The target is a bacterial protein containing an N-acetylmuramoyl-L-alanine amidase-like domain, and the sequence used here may cover only one domain of it. Its binding site, formed by helices and loops, faces a 65-residue minibinder.

Target sequence: MIMKVNTWTILLMSAHLTACTVPGTEKYQTSMDSVTAEKVSRIIQSDVIPYKGENHGEVISRVSSAFLGTPYQANTLIGGPGTPEVLVANFNGVDCFTLADYVEALARSDNQKSFLHNLARTRYAAGKVAYLSRRHFFSDWFAAVPRNARDVTPYISPR

Starting binder sequence: MDNEIIKKRLDKGVFSAKKDDFIFLVVKPDDEDKYQVAVIDLNDKDSRIVGIGLMKKEDLEKLLS

Computed backbone of the complex, before any changes:
């Protein structure tokens, strides 16, 4: 007789249901270490919020200055054919594409959550965090044929 | 921007510079002769990246002068 087996079976079902409230219904995973998260909050508090009434270019300039001296690091994004895309924020190393994504996202943000939202919308078409939705489809500069880079490769035309 | 400031910033490898209605985000890869440059158009209401490319140091110095 199995019916009285399981006050423990009920606990397992409750634990499983509670644990399974995140069964992958989340649209995507996010990767951001605590050092990056602290820098996000500091840059927003120091360089964005105080200047929201000012020229957007001034905010962009201030935010980008916070990355002065950041090491170069390519290939920090996670995802690819057969690999689920992750929304990566990593301020410990940047290339030109990730730097631009971070600067544009930060300049529109008022906290960490809005930063991640804005990062997704900046980096991915319609904010869809997926490998095929990357606006700058690069593993590095030389492998990509981005729509926006055709006039500046190999040189940027001055205005 | 002053030419000496531009040269010092380029040696640090990551910086930005505003010229006209554009912001240039500059990154120097460790083992490359050229700089990676992203261009943001400040007249675009979304301020999106409008260009990404590679520039020699001398061309970038001239551009930003």
């Amino acid at each position: 007789m199995i019916m009285k087996v399981n006050t423990w079976t009920i606990l397992l079902m409750s634990a499983h249901l509670t644990a399974c409230t995140v069964p992958g219904t989340e649209k995507y995973q996010t990767s951001m270490d605590s050092v990056t998260a602290e820098k996000v909050s500091r840059i927003i508090q120091s360089d964005v919020i105080p200047y929201k009434g000012e020229n957007h270019g001034e905010v962009i300039s201030r935010v980008s200055s916070a990355f002065l001296g950041t090491p170069y690091q390519a290939n920090t994004l996670i995802g690819g054919p057969g690999t689920p895309e992750v929304l990566v924020a990593n301020f410990n190393g940047v290339d030109c594409f990730t730097l631009a994504d971070y600067v544009e996202a930060l300049a529109r943000s008022d906290n960490q959550k809005s930063f991640l939202h804005n990062l997704a919308r900046t980096r991915y078409a319609a904010g869809k965090v997926a490998y095929l939705s990357r606006r700058h489809f690069f593993s590095d500069w030389f492998a990509a044929v981005p729509r926006n880079a055709r006039d500046v490769t190999p040189y940027i035309s001055p205005r | 921007m002053d030419n000496e400031i531009i040269k010092k910033r380029l040696d640090k490898g990551v910086f930005s510079a505003k010229k006209d209605d554009f912001i240039f985000l500059v990154v120097k890869p460790d083992d490359e002769d050229k700089y990676q440059v992203a261009v943001i158009d400040l007249n675009d209401k979304d301020s999106r990246i409008v260009g990404i490319g590679l520039m020699k140091k001398e061309d970038l110095e001239k551009l930003l002068s």

The site includes the target's helical stretch from His56 to Phe67, the following loop through Tyr72, the segment from Val94 to Arg108, and a region running from Trp141 to Ile156. All structures and binding outcomes are computed predictions, with no affinity measurements behind them. Each candidate is made from, and compared with, the best design so far, called the parent. Edited residues always belong to the binder.

Candidate 1 combines Val27Asn and Leu42Ser. Val27, on strand 2, rests against target Tyr72, Asp95 and Cys96, while loop residue Leu42 covers target Gly57. The candidate ranks lower. The binder shifts, and Asn27 hydrogen-bonds to the backbone of target Val94 but leaves Tyr72 and Cys96; Ser42 hardly reaches Gly57. Lost nonpolar packing may outweigh the new polar contacts, though the two edits cannot be separated.

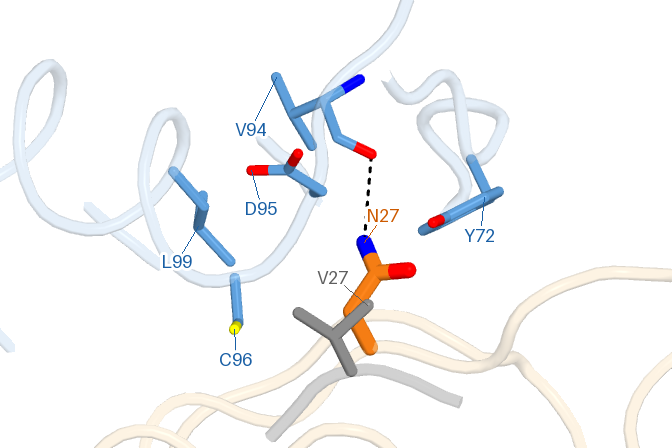
Val27Asn is shown with the old side chain in gray, the new one in orange, and target Tyr72, Val94, Asp95 and Cys96 in blue. Throughout, dashed lines are the polar contacts of just the one model drawn; some don't hold up in repeat predictions, and the text doesn't count them.

Candidate 2 carries Leu25Trp, Asp30Tyr and Ala38Ile. Leu25, on strand 2, packs against target Leu99, Ala100 and Val103. Loop residue Asp30 grazes target Tyr72, and Ala38, on strand 3, grazes target Cys96 and Ala100. Computed binding goes down sharply. No reliable bound arrangement emerges, so crowding by the larger side chains is only a possible explanation.

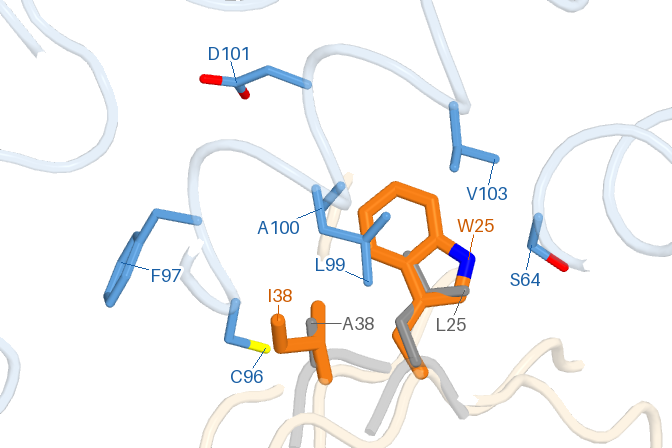
Leu25Trp and Ala38Ile are laid onto the parent's pose beside target Cys96, Leu99, Ala100 and Val103.

Candidate 3 makes the single edit Ile23Leu on strand 2, where isoleucine contacts target Ile60. The edit is predicted to strengthen binding. Leu23 meets both Ile60 and Ser61, and binder Val14 gains a backbone hydrogen bond with target Gly69 and packing against Thr70. Moving the side-chain branch away from the backbone may let the sheet settle more comfortably on the helix. This candidate becomes the parent.

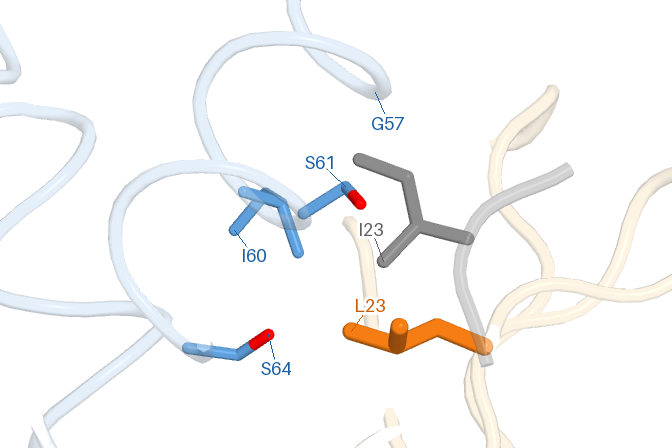
Ile23Leu is shown with target Gly57, Ile60, Ser61 and Ser64.

Candidate 4 introduces Gly13Pro, Ile52Met and Leu63Ile. Loop residue Gly13 brushes target Gly69 and Thr70, Ile52 on strand 4 contacts target Phe97, and Leu63 on helix 2 has no consistent partner. The set ranks higher and is carried forward. Pro13 lies against target Gly69 and Pro71, Met52 reaches Trp141 as well as Phe97, and Ile63 meets Val152. Proline may steady the loop while flexible methionine adapts to the aromatic patch, but no edit can be credited alone.

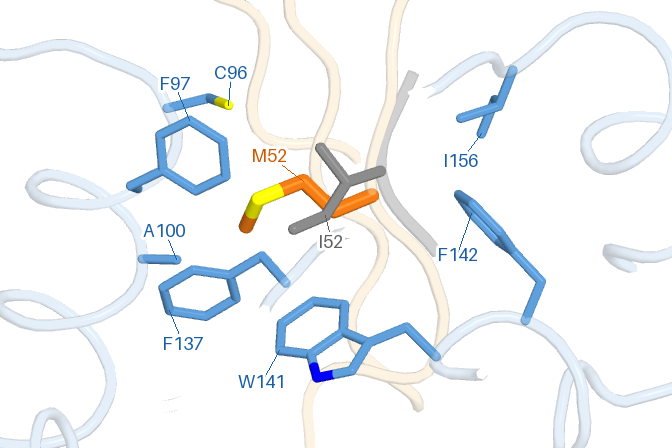
Ile52Met is shown among target Phe97, Phe137, Trp141 and Phe142.

Candidate 5 has Val14Tyr on strand 1. The valine touches target Phe67, Thr70 and Val94, and its backbone pairs with Gly69. This edit is expected to reduce affinity greatly. Tyr14 hydrogen-bonds to the backbone of target Ser64 and contacts Phe67, Leu68 and Leu99, but the Gly69 pairing disappears and binder Pro13 leaves target Gly69 and Pro71. The large ring probably pries this edge away from the target loop.

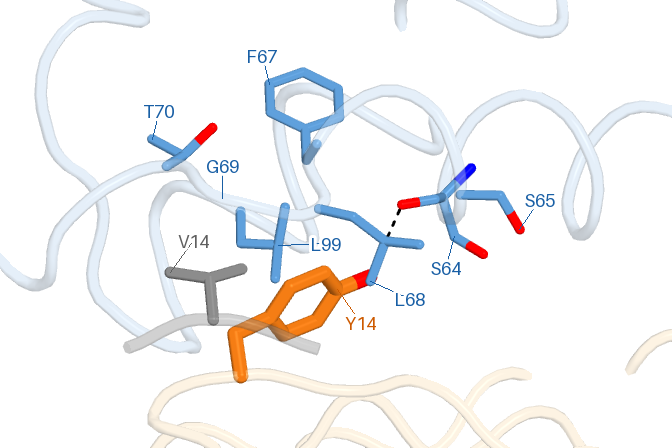
Val14Tyr is shown with target Ser64, Phe67, Leu68, Gly69 and Thr70.

Candidate 6 pairs Lys12Met, in a loop, with Lys62Arg, on helix 2. The lysines make only glancing contact with target Leu68 and Tyr155, respectively. Computed binding goes up, and both edits enter the parent. Met12 packs against Leu68, whereas Arg62 sits near the similarly charged target Arg147. A nonpolar partner for Leu68 is the more plausible benefit, although neither edit is tested alone.

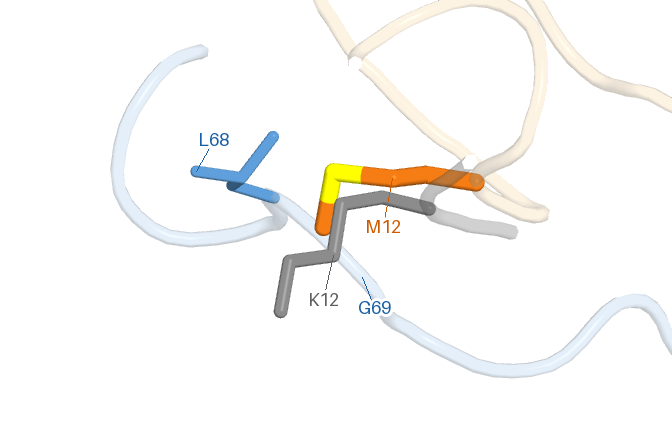
Lys12Met is shown beside target Leu68 and Gly69.

Candidate 7 applies Leu23Ile, restoring the starting residue where leucine contacts target Ile60 and Ser61. It ranks lower. Ile23 touches the same residues, so reaching Ser61 does not by itself explain the preference for leucine. Binder Lys18 loses its salt bridge to target Glu58, which suggests that branching at position 23 influences how the neighboring strand sits.

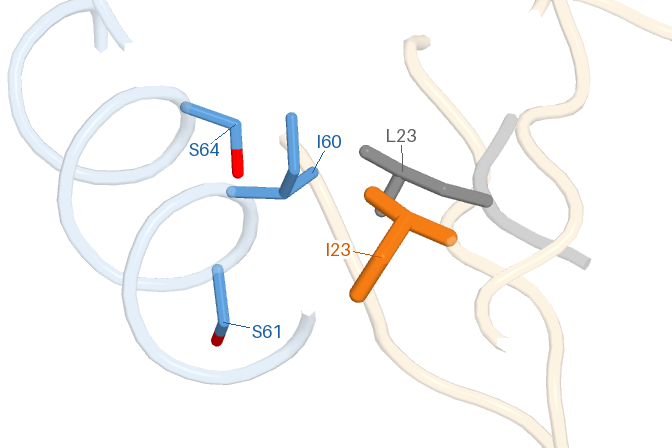
Leu23Ile is shown with target Ile60, Ser61 and Ser64.

Candidate 8 combines Ala38Leu and Ile49Val. Ala38 lies just within reach of target Cys96 and Ala100, and loop residue Ile49 rests on Ala100. The pair is predicted to weaken binding. The binder moves, Leu38 presses against Cys96, and Val49 keeps no stable contact. Added bulk at one position may displace the sheet, or the shorter side chain at the other may give up useful packing.

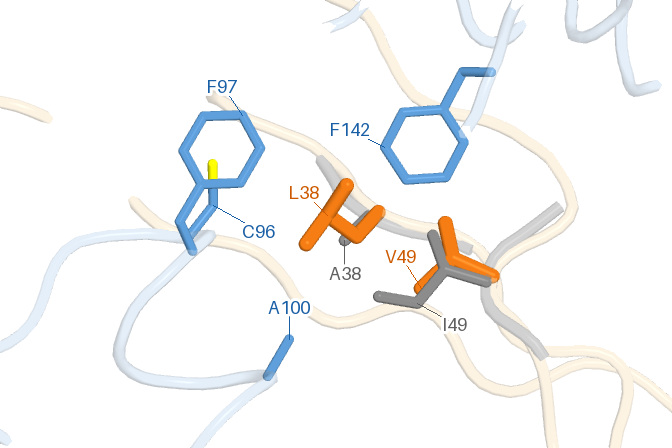
Ile49Val and Ala38Leu are shown near target Cys96, Phe97 and Ala100, with the parent laid onto the new pose.

Candidate 9 makes the edit Gln36Leu on strand 3. The glutamine packs against target Cys96 and hydrogen-bonds to its backbone. The change is predicted to be severely damaging. Leu36 still touches Cys96 but has no side-chain amide to form the bond, and binder Val14 exchanges target Phe67 for Val94. Since this edit stands alone, the hydrogen bond is likely an important anchor.

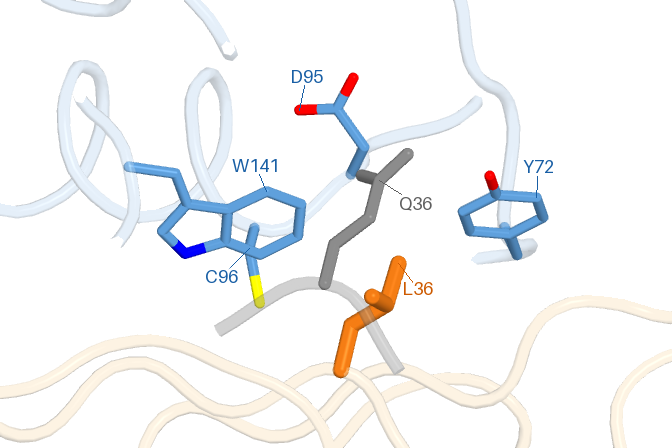
Gln36Leu is shown with target Tyr72, Asp95, Cys96 and Trp141.

Candidate 10 carries Phe15Trp, Lys18Arg and Arg48Ser. On strand 1, Phe15 skims target Leu68 and Lys18 forms a salt bridge with Glu58; loop residue Arg48 scarcely meets target Glu104. The edits are predicted to be tolerated, with no clear gain, and the parent stays. Arg18 preserves the salt bridge, while Trp15 and Ser48 remain peripheral, which probably explains the lack of effect.

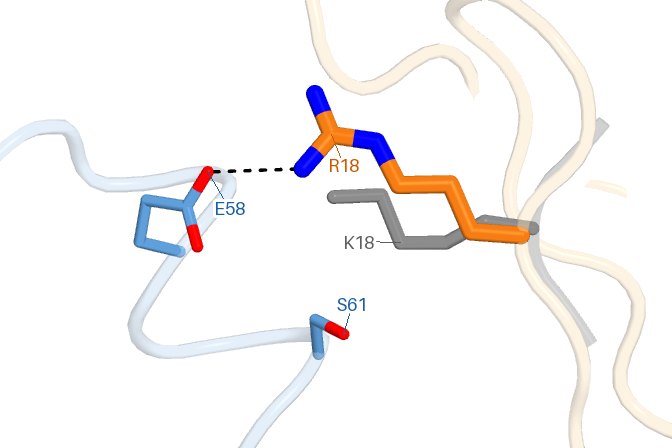
Lys18Arg is shown beside target Glu58 and Ser61.

Candidate 11 introduces Arg9Phe and Lys34Leu. Arg9, on helix 1, leans on target Leu68, and loop residue Lys34 has no regular target contact. Computed binding is essentially unchanged, and neither edit is kept. Phe9 also contacts Leu68, and Leu34 finds no partner. Extra hydrophobicity seems to add little when it brings no new contact.

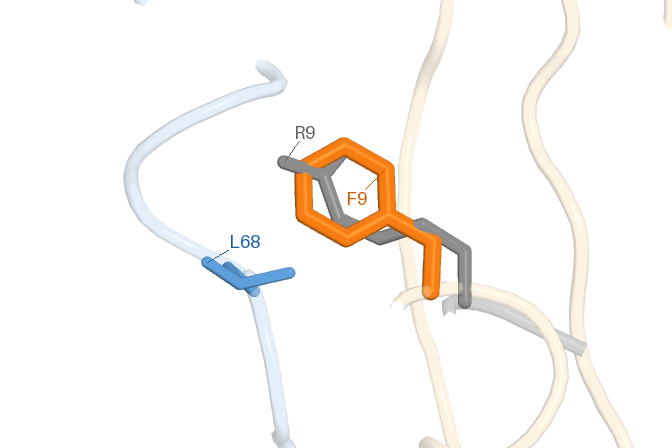
Arg9Phe is shown next to target Leu68.

Candidate 12 has Leu42Phe, at the loop position that covers target Gly57. The edit is expected to reduce affinity. Phe42 retains Gly57 and extends to Glu58, so lost contact does not explain the result. A rigid aromatic ring may simply fit this part of the helix less well than leucine.

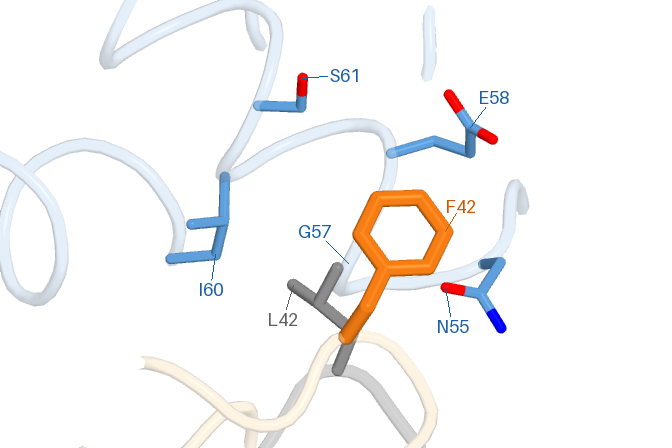
Leu42Phe is shown with target Gly57, Glu58 and Ile60.

Candidate 13 pairs Pro29Tyr with Val50Tyr. Loop residue Pro29 sits against target Tyr72, and Val50, on strand 4, lightly touches target Ile156. This candidate ranks far lower. Tyr29 still meets Tyr72, and Tyr50 only brushes target Tyr155. These contacts do not account for so large a drop; losing proline's backbone restraint or accommodating the bulky rings could contribute.

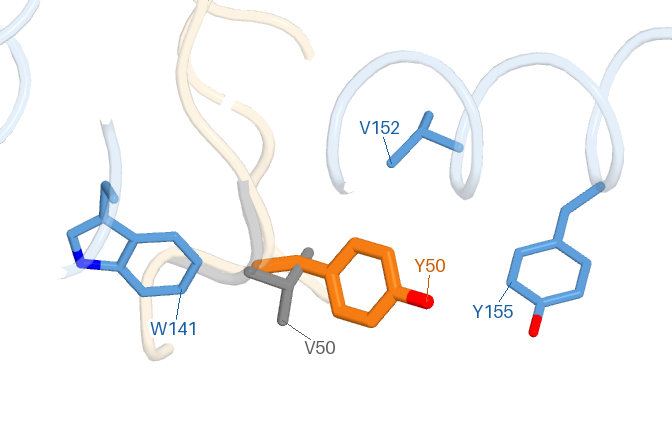
Val50Tyr is shown near target Trp141, Val152 and Tyr155, with the parent laid onto the new pose.

Candidate 14 makes Phe22Tyr and Phe24Leu on strand 2, where both phenylalanines contact target Ala149. It ranks about level with the parent and is not adopted. Tyr22 rests against target Arg150, and Leu24 has no lasting contact. The Ala149 contacts appear dispensable, unless the new one compensates for them.

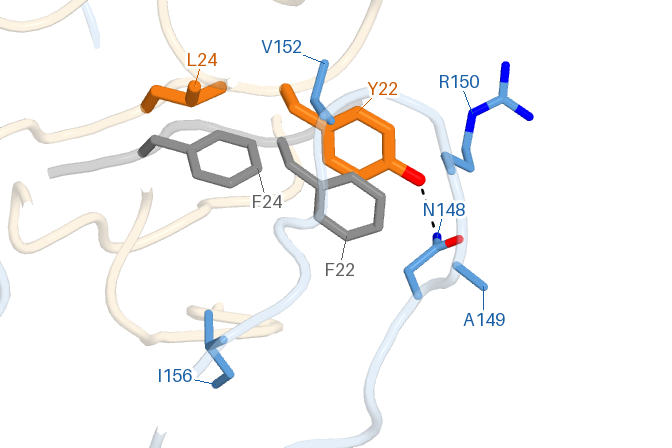
Phe22Tyr and Phe24Leu are shown with target Ala149, Arg150 and Val152.

Candidate 15 combines Pro29Ile, Val50Ile and Met52Val. In the parent, Pro29 contacts target Tyr72, Val50 grazes Ile156, and Met52 lies on Phe97. Computed binding goes down. Ile29 keeps Tyr72, Ile50 lacks a steady partner, and Val52 meets target Phe97 and Trp141. Elsewhere, binder Pro13 loses target Thr70 and Pro71, and binder Ile40 loses Ile60. The cost may lie in these indirect changes, and it cannot be assigned to one edit.

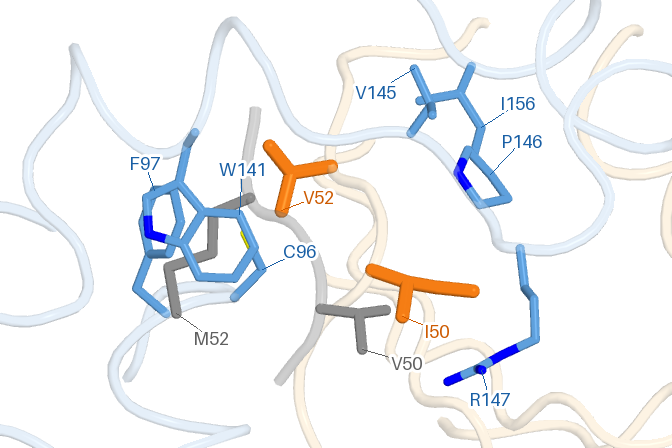
Met52Val and Val50Ile are shown with target Phe97, Trp141 and Ile156.

Candidate 16 carries Phe24Tyr and Leu25Phe. Phe24 touches target Ala149, and Leu25 nestles against target Leu99 and Ala100. Together the edits are predicted to weaken binding. Tyr24 only skims target Val152, while Phe25 keeps leucine's partners and adds Ser64 and Val103. Binder Val14 and Ile40, however, lose target Phe67 and Ile60, respectively, suggesting that the ring gains its contacts at its neighbors' expense.

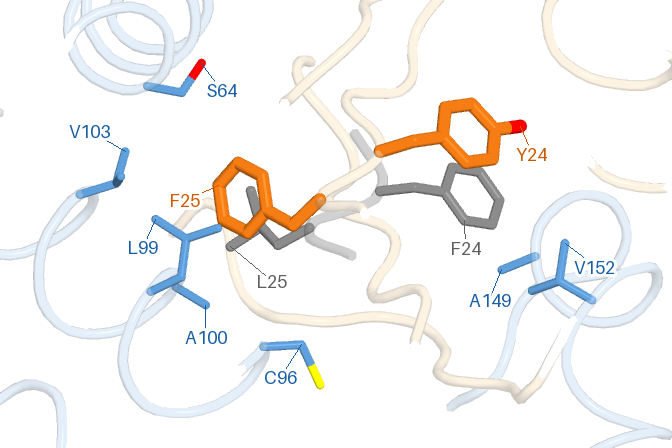
Leu25Phe and Phe24Tyr are shown with target Ser64, Leu99, Ala100, Val103, Ala149 and Val152.

Candidate 17 introduces Phe15Leu, Lys19His and Ile63Met. On strand 1, Phe15 and Lys19 make marginal contact with target Leu68 and Ala149, respectively; Ile63 now packs against target Pro146 and Asn148. A large reduction in affinity is expected. Leu15 remains marginal, His19 has no steady contact, and Met63 leaves that loop and merely grazes target Tyr155. Lost packing by helix 2 is a plausible cause, although the other edits may contribute.

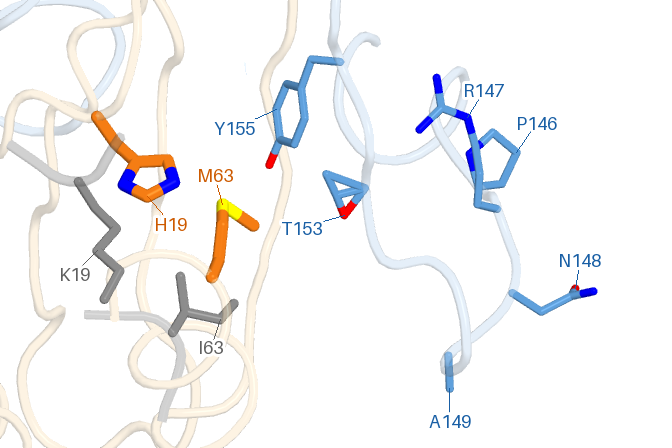
Ile63Met and Lys19His are shown with target Pro146, Asn148, Ala149 and Tyr155.

Candidate 18 pairs Leu25Phe with Ile40Lys. Leu25 contacts target Leu99 and Ala100, and Ile40, on strand 3, contacts target Ile60. The candidate ranks lower. Phe25 adds target Val103, and Lys40 keeps Ile60 while forming a salt bridge with target Glu104. Binder Val14 again loses target Phe67, and binder Asp46 loses its backbone hydrogen bond to Arg108. The resemblance to candidate 16 suggests excess bulk at position 25, without isolating it.

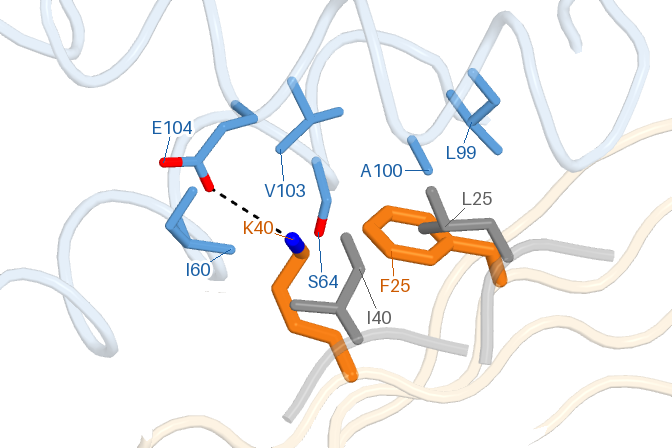
Leu25Phe and Ile40Lys are shown with target Ile60, Leu99, Ala100, Val103 and Glu104.

The best design overall is candidate 6, which carries Lys12Met, Gly13Pro, Ile23Leu, Ile52Met, Lys62Arg and Leu63Ile. It ranks far higher than the starting binder, and its interface is predicted with confidence.

Final binder sequence: MDNEIIKKRLDMPVFSAKKDDFLFLVVKPDDEDKYQVAVIDLNDKDSRIVGMGLMKKEDLERILS

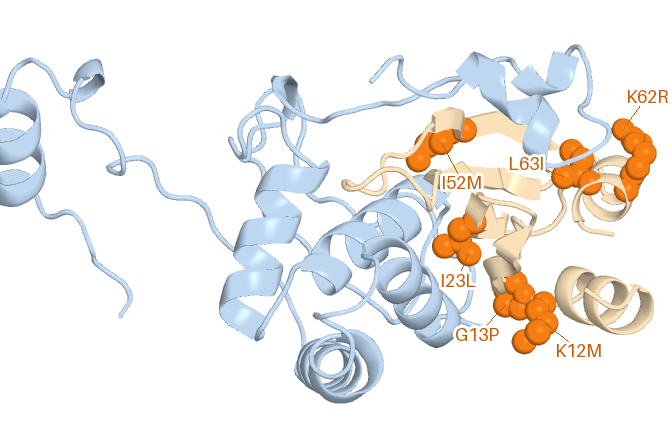
The final complex is shown with the target in pale blue, the binder in pale orange, and side chains that differ from the start as orange spheres.

For this target, the predictions favor a binder sheet bearing moderately sized aliphatic side chains: Val14 against target Phe67 and Thr70, Leu23 against Ile60 and Ser61, Leu25 against Leu99 and Ala100, and Val27 against Tyr72, Asp95 and Cys96. Loop residues Leu42 and Ile49 extend this surface over target Gly57 and Ala100. Among polar contacts, the hydrogen bond from Gln36 to the backbone of target Cys96 has the clearest support. It is accompanied by the Val14 backbone pairing with target Gly69 and by lysine or arginine at position 18 facing target Glu58. Met12, Pro13, Pro29, Met52 and Ile63 supply further nonpolar packing, though their support comes only from combined edits.

The predictions disfavor aromatic replacements at binder positions 14 and 42, and probably 25, along with isoleucine at 23 and leucine in place of the amide at 36. Designs that enlarge Ala38 or make positions 27 and 42 polar also rank lower, whereas the changes tried at 9, 22, 34 and 48 appear tolerated. Throughout, preserving the existing fit and the hydrogen bonds to the target backbone seems to matter more to predicted binding than adding contacts with larger side chains.